# Replacements in an antibody Fv against a Kangiella NlpE OB domain protein

Target, an NlpE C-terminal OB domain-containing protein from Kangiella: MKTLIKVISIGVVIAMTQSCSIFEQSTSPVNATTSVTKGSYMYGSEVSSFQPCGTEKELWVIGDETITGELHNDYMEMVEKPYEQVFVRFRGHQLEKANEGFAADYDGQFKVTEVVTMQKDDICQ

Starting Fv, heavy (HC) and light (LC) variable domains: VH: QVQLQQSGAELVRAGSSVKMSCKASGYQFLMYNMNWVKQRPGQGLEWIGYIVPFNDETSYNEKFKGKTTLTVDRSSSTAYMQLRSLTSEDAAVYFCARQSITKRPKPKSFFDSWGQGTTLTVSS VL: DIQMTQTTSSLSASLGDRVTISCRASQDISKNLNWYQQKPDGTVKLLIYYTSRLHSGVPSRFSGSGSGTDYSLTISNLEHEDIATYFCQQTYSLPFTFGGGTKLEIK

Structure prediction before any mutation:
């Protein structure tokens, strides 16, 4: 866990600073990229759904090809068929709703940067 | 590009069996149900059943139970349909069709890609 | 089993016309109604799913509407390529079932 995100947010400013503008950029959501979000996950033909614990939000999951490939492989090894619910701990951050495709029917998107855990047992209760 | 390539036309004697294929490409074969549909000349479409490539689970229209067997070969991304005890009533064009399932705003199913059809002729 | 009825089996219209094809379910299917086009060469493609959702790549002159048991497909500004047979399908419950089809001809 760590240090990379903190370093990134702190190390943005090197040149002569316009205090207001530069400070606002360096306060971008570093904690969102280092934090672990627990929730339920479901994958299938046109379903890529993450629901964080304690919320009614359903988020369309995206990520770099390597991370989503790992996510999908882990899911497929754990379930008996598509659309079954599993419980996950993700690092990543929430984004705005998609503008197009099936993702646009969701309340937002979640960009996963790390799949920390996946299990069948409910971790939200 | 999603493609479903079906095997060629079949001429088979009444009383025997036939096995036709549907080779899928351009998508994650395991994640979509594969359906089969019958069309007799000048008639509408009849749903035969589907197979879940992920785990071989099948669902058949009651009309076709005992007549049909659906299988897959995951390594070649190919679905198969076997028809047994052929009669003139089995002469038709048979389609495979990929089923998409969505969740939002409500669950929906639809057949978003179809094979070109396999014509079956049954001789006496 | 849910029966799907397309009472009009054949329909003639002129280029540029607006045509409406009807489909009735024997029970409420909660908008789980799809439309397919079968060209004269036998090829089948999805036009509309879930009553009114246009499938990717389908021209916007195609539209769908309905609820409960009554559904329709509308083709505006009819073109020669629209010569085909149109099938509705319910996916509310198994077995999935299709209407008998409506063959569209252009005068």
């Amino acid at each position: 866990m760590k240090t990379l995100i903190k370093v990134i947010s702190i190390g943005v400013v090197i040149a002569m600073t316009q205090s207001c503008s530069i400070f606002e950029q360096s306060t971008s959501p570093v904690n969102a990229t280092t934090s672990v979000t627990k929730g339920s996950y479901m994958y299938g033909s046109e379903v890529s759904s993450f629901q964080p614990c304690g919320t009614e939000k359903e988020l369309w999951v995206i990520g770099d090809e390597t991370i989503t490939g790992e996510l999908h492989n882990d899911y497929m090894e754990m379930v008996e068929k598509p659309y079954e619910q599993v419980f996950v701990r993700f690092r990543g951050h929430q984004l705005e709703k998609a503008n197009e495709g099936f993702a646009a029917d969701y309340d937002g998107q979640f960009k996963v940067t790390e799949v920390v855990t996946m299990q069948k047992d409910d971790i939200c209760q | 590009q999603v493609q479903l390539q079906q095997s060629g036309a079949e001429l088979v004697r009444a009383g025997s069996s036939v096995k036709m294929s549907c080779k899928a490409s351009g998508y994650q074969f395991l994640m979509y149900n594969m359906n089969w549909v019958k069309q007799r000349p000048g008639q509408g479409l009849e749903w035969i059943g589907y197979i879940v490539p992920f785990n071989d689970e099948t669902s058949y229209n009651e009309k076709f139970k005992g007549k049909t067997t659906l299988t897959v070969d995951r390594s070649s991304s190919t679905a198969y349909m076997q028809l047994r005890s052929l009669t003139s009533e089995d002469a038709a064009v048979y389609f495979c069709a990929r089923q998409s399932i969505t969740k939002r705003p409500k669950p929906k199913s639809f057949f978003d890609s179809w094979g070109q059809g396999t014509t079956l002729t049954v001789s006496s | 089993d849910i029966q799907m009825t397309q009472t009009t089996s054949s329909l003639s219209a002129s280029l540029g016309d607006r045509v409406t094809i009807s489909c009735r379910a024997s029970q409420d299917i909660s908008k789980n109604l799809n439309w397919y086009q079968q060209k004269p060469d036998g090829t089948v493609k999805l036009l509309i799913y879930y009553t009114s959702r246009l499938h990717s790549g389908v021209p916007s002159r195609f539209s769908g509407s309905g609820s409960g048991t009554d559904y329709s497909l509308t083709i505006s500004n009819l073109e020669h390529e629209d010569i085909a047979t149109y099938f509705c399908q319910q996916t509310y419950s198994l077995p999935f079932t299709f209407g008998g089809g409506t063959k569209l001809e252009i005068k």

Numbering is sequential along each chain, and residues without an HC or LC label belong to the target. All structures and binding effects came from computer modelling, not from measurement.

The starting site consisted mostly of target loops. HC Met31 and HC Phe54 covered a patch around target Met76 and Pro82, while HC Tyr32 hydrogen-bonded to Ser45 and Glu46. CDR-H3 reached across target Tyr83 and Phe102 to an acidic region formed by Glu58, Asp105 and Asp107.

## Round 1: HC V52I

The CDR-H2 replacement HC V52I was predicted to improve binding and became the running best. Valine had made no steady target contact, whereas isoleucine just reached Lys81 and Pro82. The extra methylene may have filled a little space beside this loop, although such light contact is only a partial explanation.

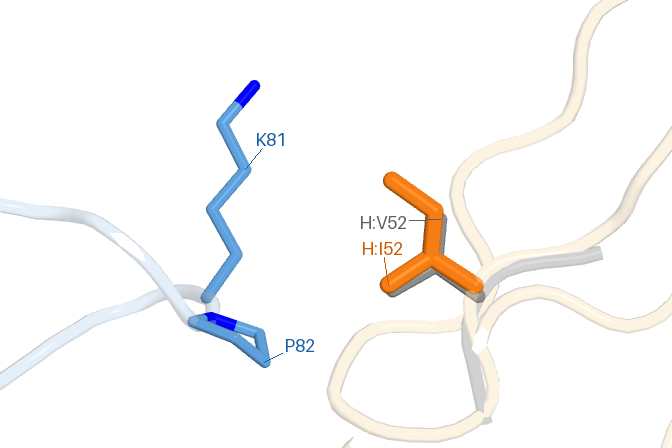
HC V52I beside target Lys81 and Pro82, with the old side chain gray, the new one orange and target residues blue. Here and below, any dashes link polar atoms that lie close in one sampled model; the text follows the consensus of the predictions, so the two can differ.

## Round 2: HC R98E

HC R98E, at the base of CDR-H3, was predicted to be deleterious and was dropped. Arginine had grazed target Glu46, but glutamate found no steady partner, and a backbone hydrogen bond between HC Met31 and Ser45 disappeared. Another negative charge was probably unwelcome near Glu46, which already lay close to HC Asp112.

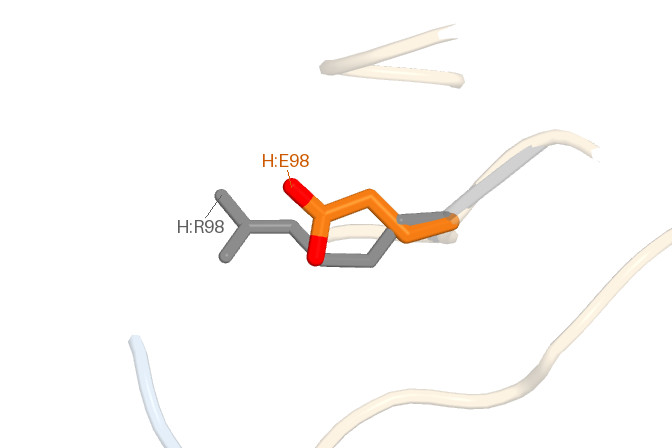
HC R98E, with the old binder laid onto the new pose and no target residue near enough to draw.

## Round 3: HC K103P and D112S, LC K31N and H55Q

Together, these replacements were predicted to impair binding severely, and the running best stood. HC Lys103 had rested against target Met42 and Val47 and formed a salt bridge with Glu58. HC Asp112 had sat near Glu46, and neither LC position had held a steady contact.

The variant could not be placed reliably on the target, so its contacts were unknown. Proline may have distorted the CDR-H3 backbone, but its effect was not isolated.

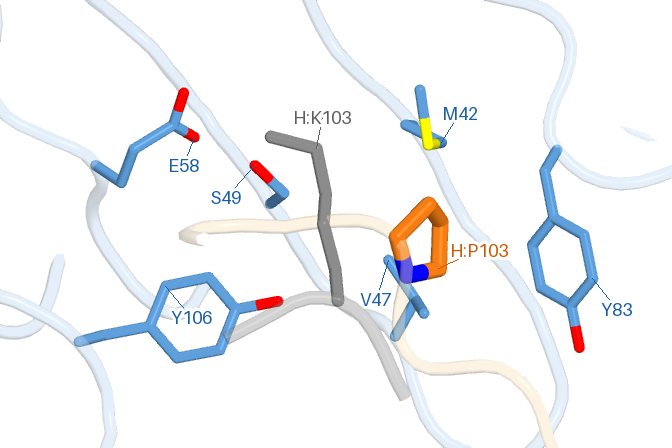
HC K103P with target Met42, Val47, Ser49, Glu58, Tyr83 and Tyr106.

## Round 4: HC R104T

The single CDR-H3 replacement HC R104T was predicted to be strongly deleterious and was not kept. Arginine had lain against target Glu58, Asp105 and Tyr106, formed salt bridges with Glu58 and Asp107, and hydrogen-bonded to the Asp105 backbone. Threonine offered only a hydrogen bond to Glu58, and neighbouring HC Lys103 lost its salt bridge too. The small, branched side chain probably could not span this surface.

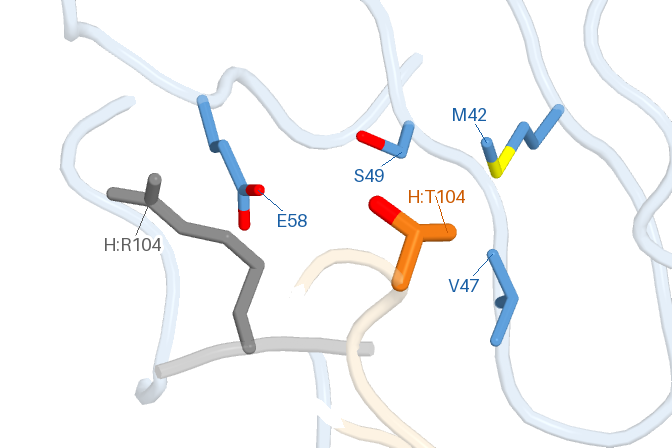
HC R104T with target Met42, Val47, Ser49 and Glu58, the old binder laid onto the new pose.

## Round 5: HC K103L, R104H and F110W

This CDR-H3 combination was predicted to be beneficial, and all three replacements joined HC V52I in the running best. HC Leu103 gave up the lysine's Met42 contact and Glu58 salt bridge, settling against Val47 and Tyr83, both suitable partners for a nonpolar side chain. HC His104 lost the arginine's salt bridges but preserved its packing with Glu58 and Tyr106 and its bond to the Asp105 backbone. HC Trp110 met Phe102, as phenylalanine had.

Elsewhere, HC Thr102 traded contact with target Phe102 for a hydrogen bond to the Glu46 backbone, and HC Met31 lost its backbone bond to Ser45. No replacement could be credited alone, but the salt bridges appeared dispensable in this combination.

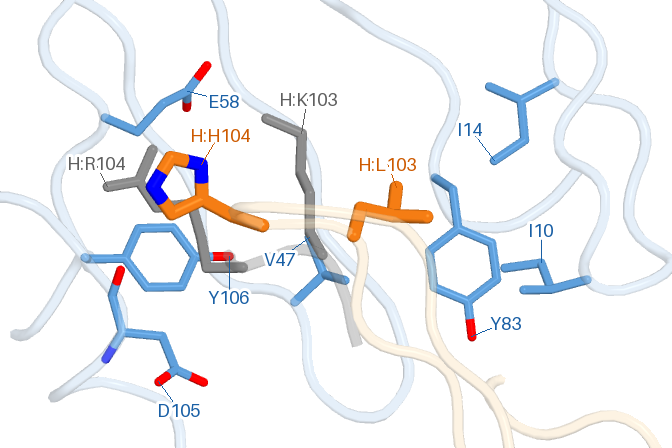
HC R104H and K103L with target Ile10, Ile14, Val47, Glu58, Tyr83, Asp105 and Tyr106, the old binder laid onto the new pose.

## Round 6: HC Y50K, F54Y, S100M and T102S

The four replacements were predicted to impair binding greatly and were discarded. HC Lys50 lacked the tyrosine's hydrogen bond to the target Gly11 backbone. HC Tyr54 added a bond to the Met76 backbone but lost Val79. HC Met100 packed against Glu46 more fully than serine had, while HC Ser102 gave up the threonine's bond and most of its contact there.

The pose shifted, and HC Gln28 and HC Tyr32 lost their hydrogen bonds to the target. These scattered losses probably outweighed the local gains.

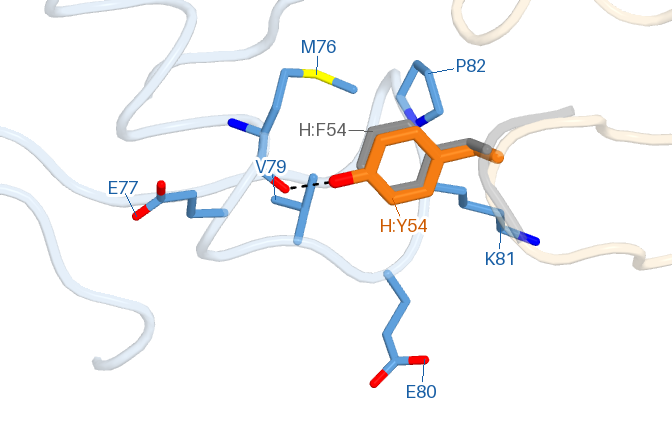
HC F54Y with target Met76, Glu77, Val79, Glu80, Lys81 and Pro82.

## Round 7: LC F96I

In CDR-L3, LC F96I was predicted to be neutral, leaving the running best unchanged. Neither side chain touched the target steadily, which fitted the result. HC Met31 regained its backbone bond to Ser45 without evident benefit.

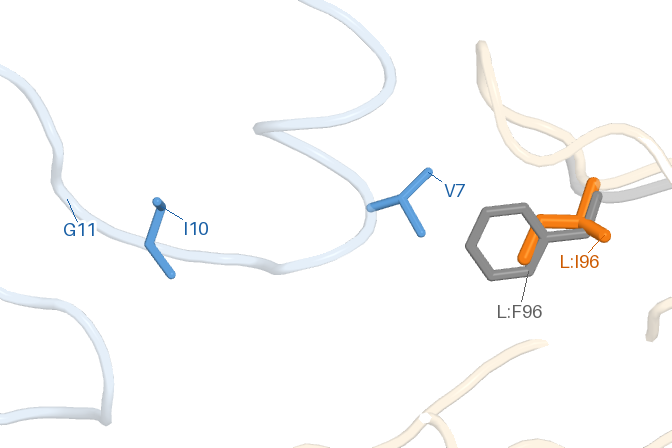
LC F96I with target Val7, Ile10 and Gly11.

## Round 8: LC Y92N

Predicted binding stayed about the same with LC Y92N, which was not carried forward. The CDR-L3 tyrosine had lacked a steady contact, whereas asparagine hydrogen-bonded through its backbone to target Ser9. HC Asn33 also gained a bond to the Gly11 backbone, and HC Pro107 met Val7. The contacts did not explain why these additions made no difference.

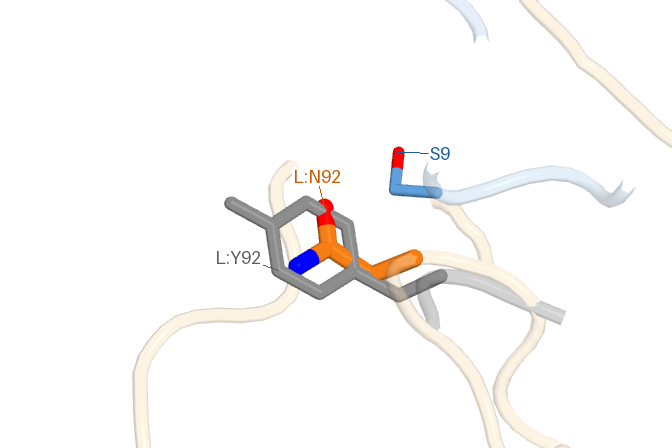
LC Y92N with target Ser9.

## Round 9: HC Y32L and Y50H, LC Y92T

This set was predicted to be deleterious, so the round 5 design remained the running best. In CDR-H1, HC Leu32 still leaned on target Ser45 but could not reproduce the tyrosine's hydrogen bonds to Glu46 and the Ser45 backbone. HC His50 lost the Gly11 bond, and LC position 92 remained without a steady partner.

In the shifted pose, HC Thr102 regained target Phe102, but both it and HC Ile101 lost their hydrogen bonds to the Ser45–Glu46 loop. Weaker polar anchoring at HC position 32 or 50 could have contributed.

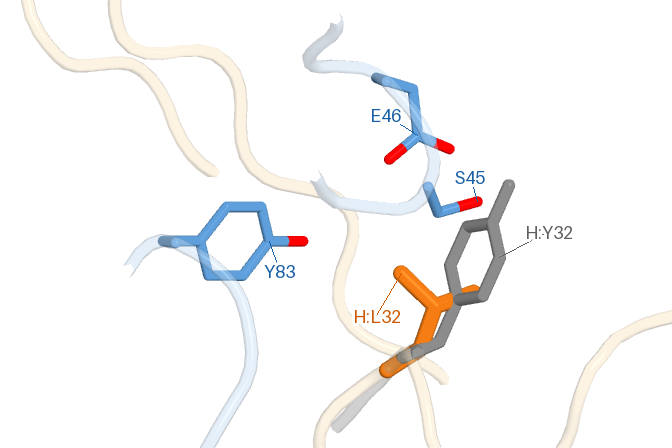
HC Y32L with target Ser45, Glu46 and Tyr83.

## Round 10: HC Y32N, Q99E, K108V and D112S

These four replacements were predicted to improve binding and entered the running best. HC Asn32 hydrogen-bonded to target Ser45, though no longer to Glu46. HC Glu99 bonded to Ser9, where glutamine had only brushed Ile10 and Ser45. HC position 108 had no steady contact before or after.

HC Ser112 made no steady contact either, but it removed a negative charge near Glu46. That target residue now formed a salt bridge with HC Arg98 and a hydrogen bond with HC Ser100. Meanwhile, HC Met31 lost Gly44, and HC Ile101 lost its earlier backbone bonds to Ser45 and Glu46. Relief of repulsion was a plausible reason for the gain, though no variant isolated it.

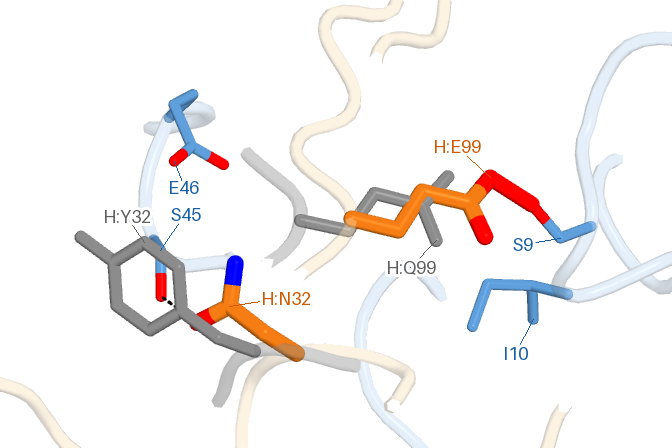
HC Y32N and Q99E with target Ser9, Ile10, Ser45 and Glu46.

## Round 11: HC L103I and P107I, LC Y92K

The combination was predicted to be neutral and was not adopted. HC Ile103 kept target Val47 and exchanged Tyr83 for Met42, suggesting some freedom in nonpolar shape. HC Ile107 lost a faint contact with Ile8, as did LC Lys92 with Lys6 and Val7. The pose moved, and HC Tyr50 and HC Glu99 released Ser9 at no apparent net cost.

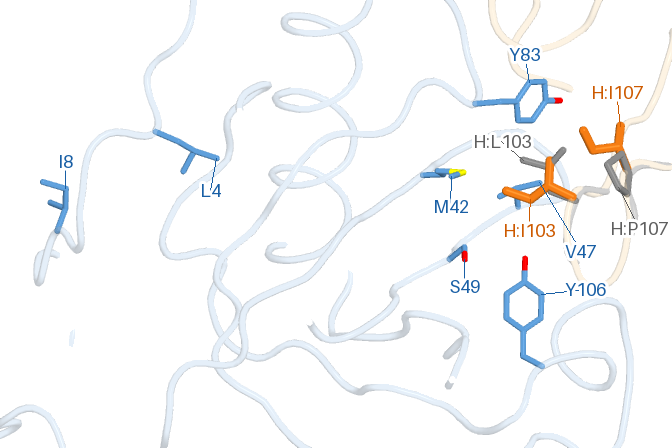
HC L103I and P107I with target Leu4, Ile8, Met42, Val47, Ser49, Tyr83 and Tyr106.

## Round 12: HC P105F

On its own, HC P105F was predicted to impair binding sharply, and proline was retained. It had only skimmed target Asp105, and phenylalanine only skimmed Glu58. As the pose shifted, HC His104 gained a hydrogen bond to Glu58 and packing with Asp105, while HC Tyr50 and HC Glu99 lost Ser9.

The same Ser9 losses had been tolerated in round 11, so the contacts explained little. Proline may have served to hold CDR-H3 in shape.

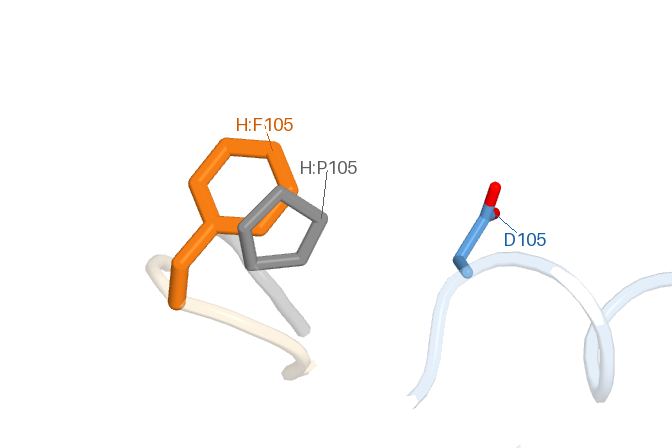
HC P105F with target Asp105.

## Round 13: HC L30I, N55R, S100G and P107H

A strongly deleterious effect was predicted for this set, and the running best stood. HC Asn55 had bonded to the target Glu80 backbone and HC Ser100 to Glu46, while HC Leu30 and HC Pro107 had lightly touched Pro82 and Ile8, respectively. No dependable pose emerged for the variant. Glycine may have loosened CDR-H3, or arginine may have fitted poorly near Lys81, but the causes could not be separated.

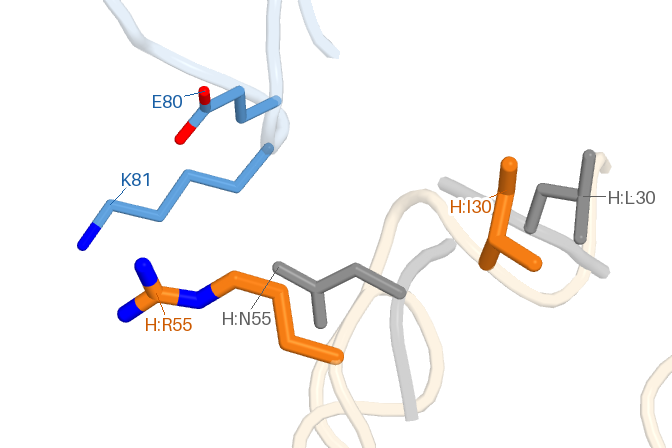
HC N55R and L30I with target Glu80 and Lys81.

## Round 14: HC N32H, Y50Q and P107I, LC F96M

These replacements were predicted to impair binding heavily, and none was kept. HC His32 preserved a hydrogen bond to target Ser45 and added packing, and HC Ile107 pressed closer to Ile8. However, HC Gln50 and LC Met96 lost the contacts their aromatic predecessors had made with Ser9.

The pose shifted, separating HC Arg98 from Glu46, HC Glu99 from Ser9 and HC Ile101 from Ile10. Removing both rings may have unsettled the fit against the target's N-terminal segment.

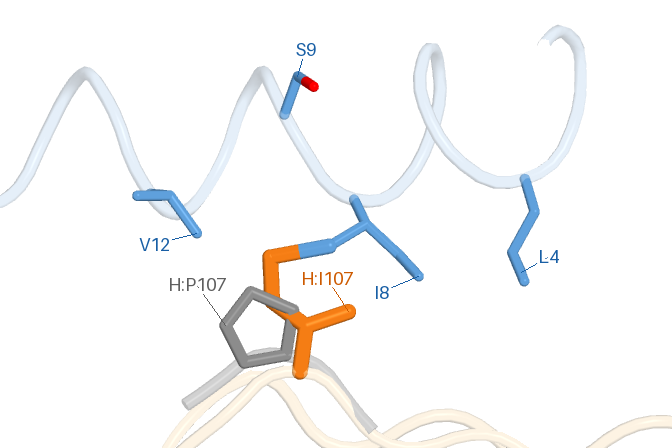
HC P107I with target Leu4, Ile8, Ser9 and Val12.

## Final design

The overall best was the round 10 design: VH: QVQLQQSGAELVRAGSSVKMSCKASGYQFLMNNMNWVKQRPGQGLEWIGYIIPFNDETSYNEKFKGKTTLTVDRSSSTAYMQLRSLTSEDAAVYFCARESITLHPKPVSWFSSWGQGTTLTVSS VL: DIQMTQTTSSLSASLGDRVTISCRASQDISKNLNWYQQKPDGTVKLLIYYTSRLHSGVPSRFSGSGSGTDYSLTISNLEHEDIATYFCQQTYSLPFTFGGGTKLEIK

It carried HC Y32N, V52I, Q99E, K103L, R104H, K108V, F110W and D112S, with the LC unchanged. It was predicted to bind far better than the start, with a confidently modelled interface.

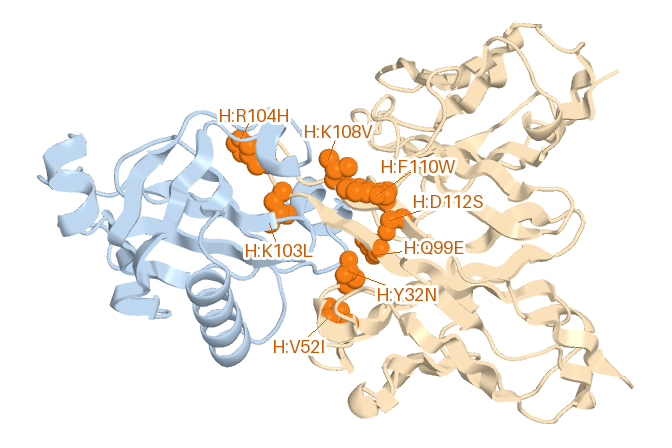
The whole final complex, with the target pale blue, the binder pale orange and side chains that differ from the start as orange spheres.

## What this target wants

The predictions favored an interface carried mainly by the HC, with nonpolar side chains at its packing sites. HC Met31 and HC Phe54 covered the Met76–Pro82 patch, and HC Ile52, the only individually isolated gain, met Ile10 and Lys81. HC Ile101 and HC Leu103 shared Tyr83, and aromatic HC Trp110 met Phe102. HC position 104 appeared to need enough reach for Tyr106 and the Asp105 backbone, which arginine and histidine both supplied.

Around target Ser45 and Glu46, the favored arrangement was a hydrogen-bonding residue at HC 32, arginine at HC 98, serine at HC 100 and no negative charge at HC 112. Salt bridges from HC Glu57 to Lys81 and LC Arg53 to Asp105 persisted but were never tested.

The predictions argued against glutamate at HC 98, threonine at HC 104 and phenylalanine in place of HC Pro105. Every set that replaced HC Tyr50 or HC Ser100, or put proline at HC 103, also fared worse, although those changes were never tried alone.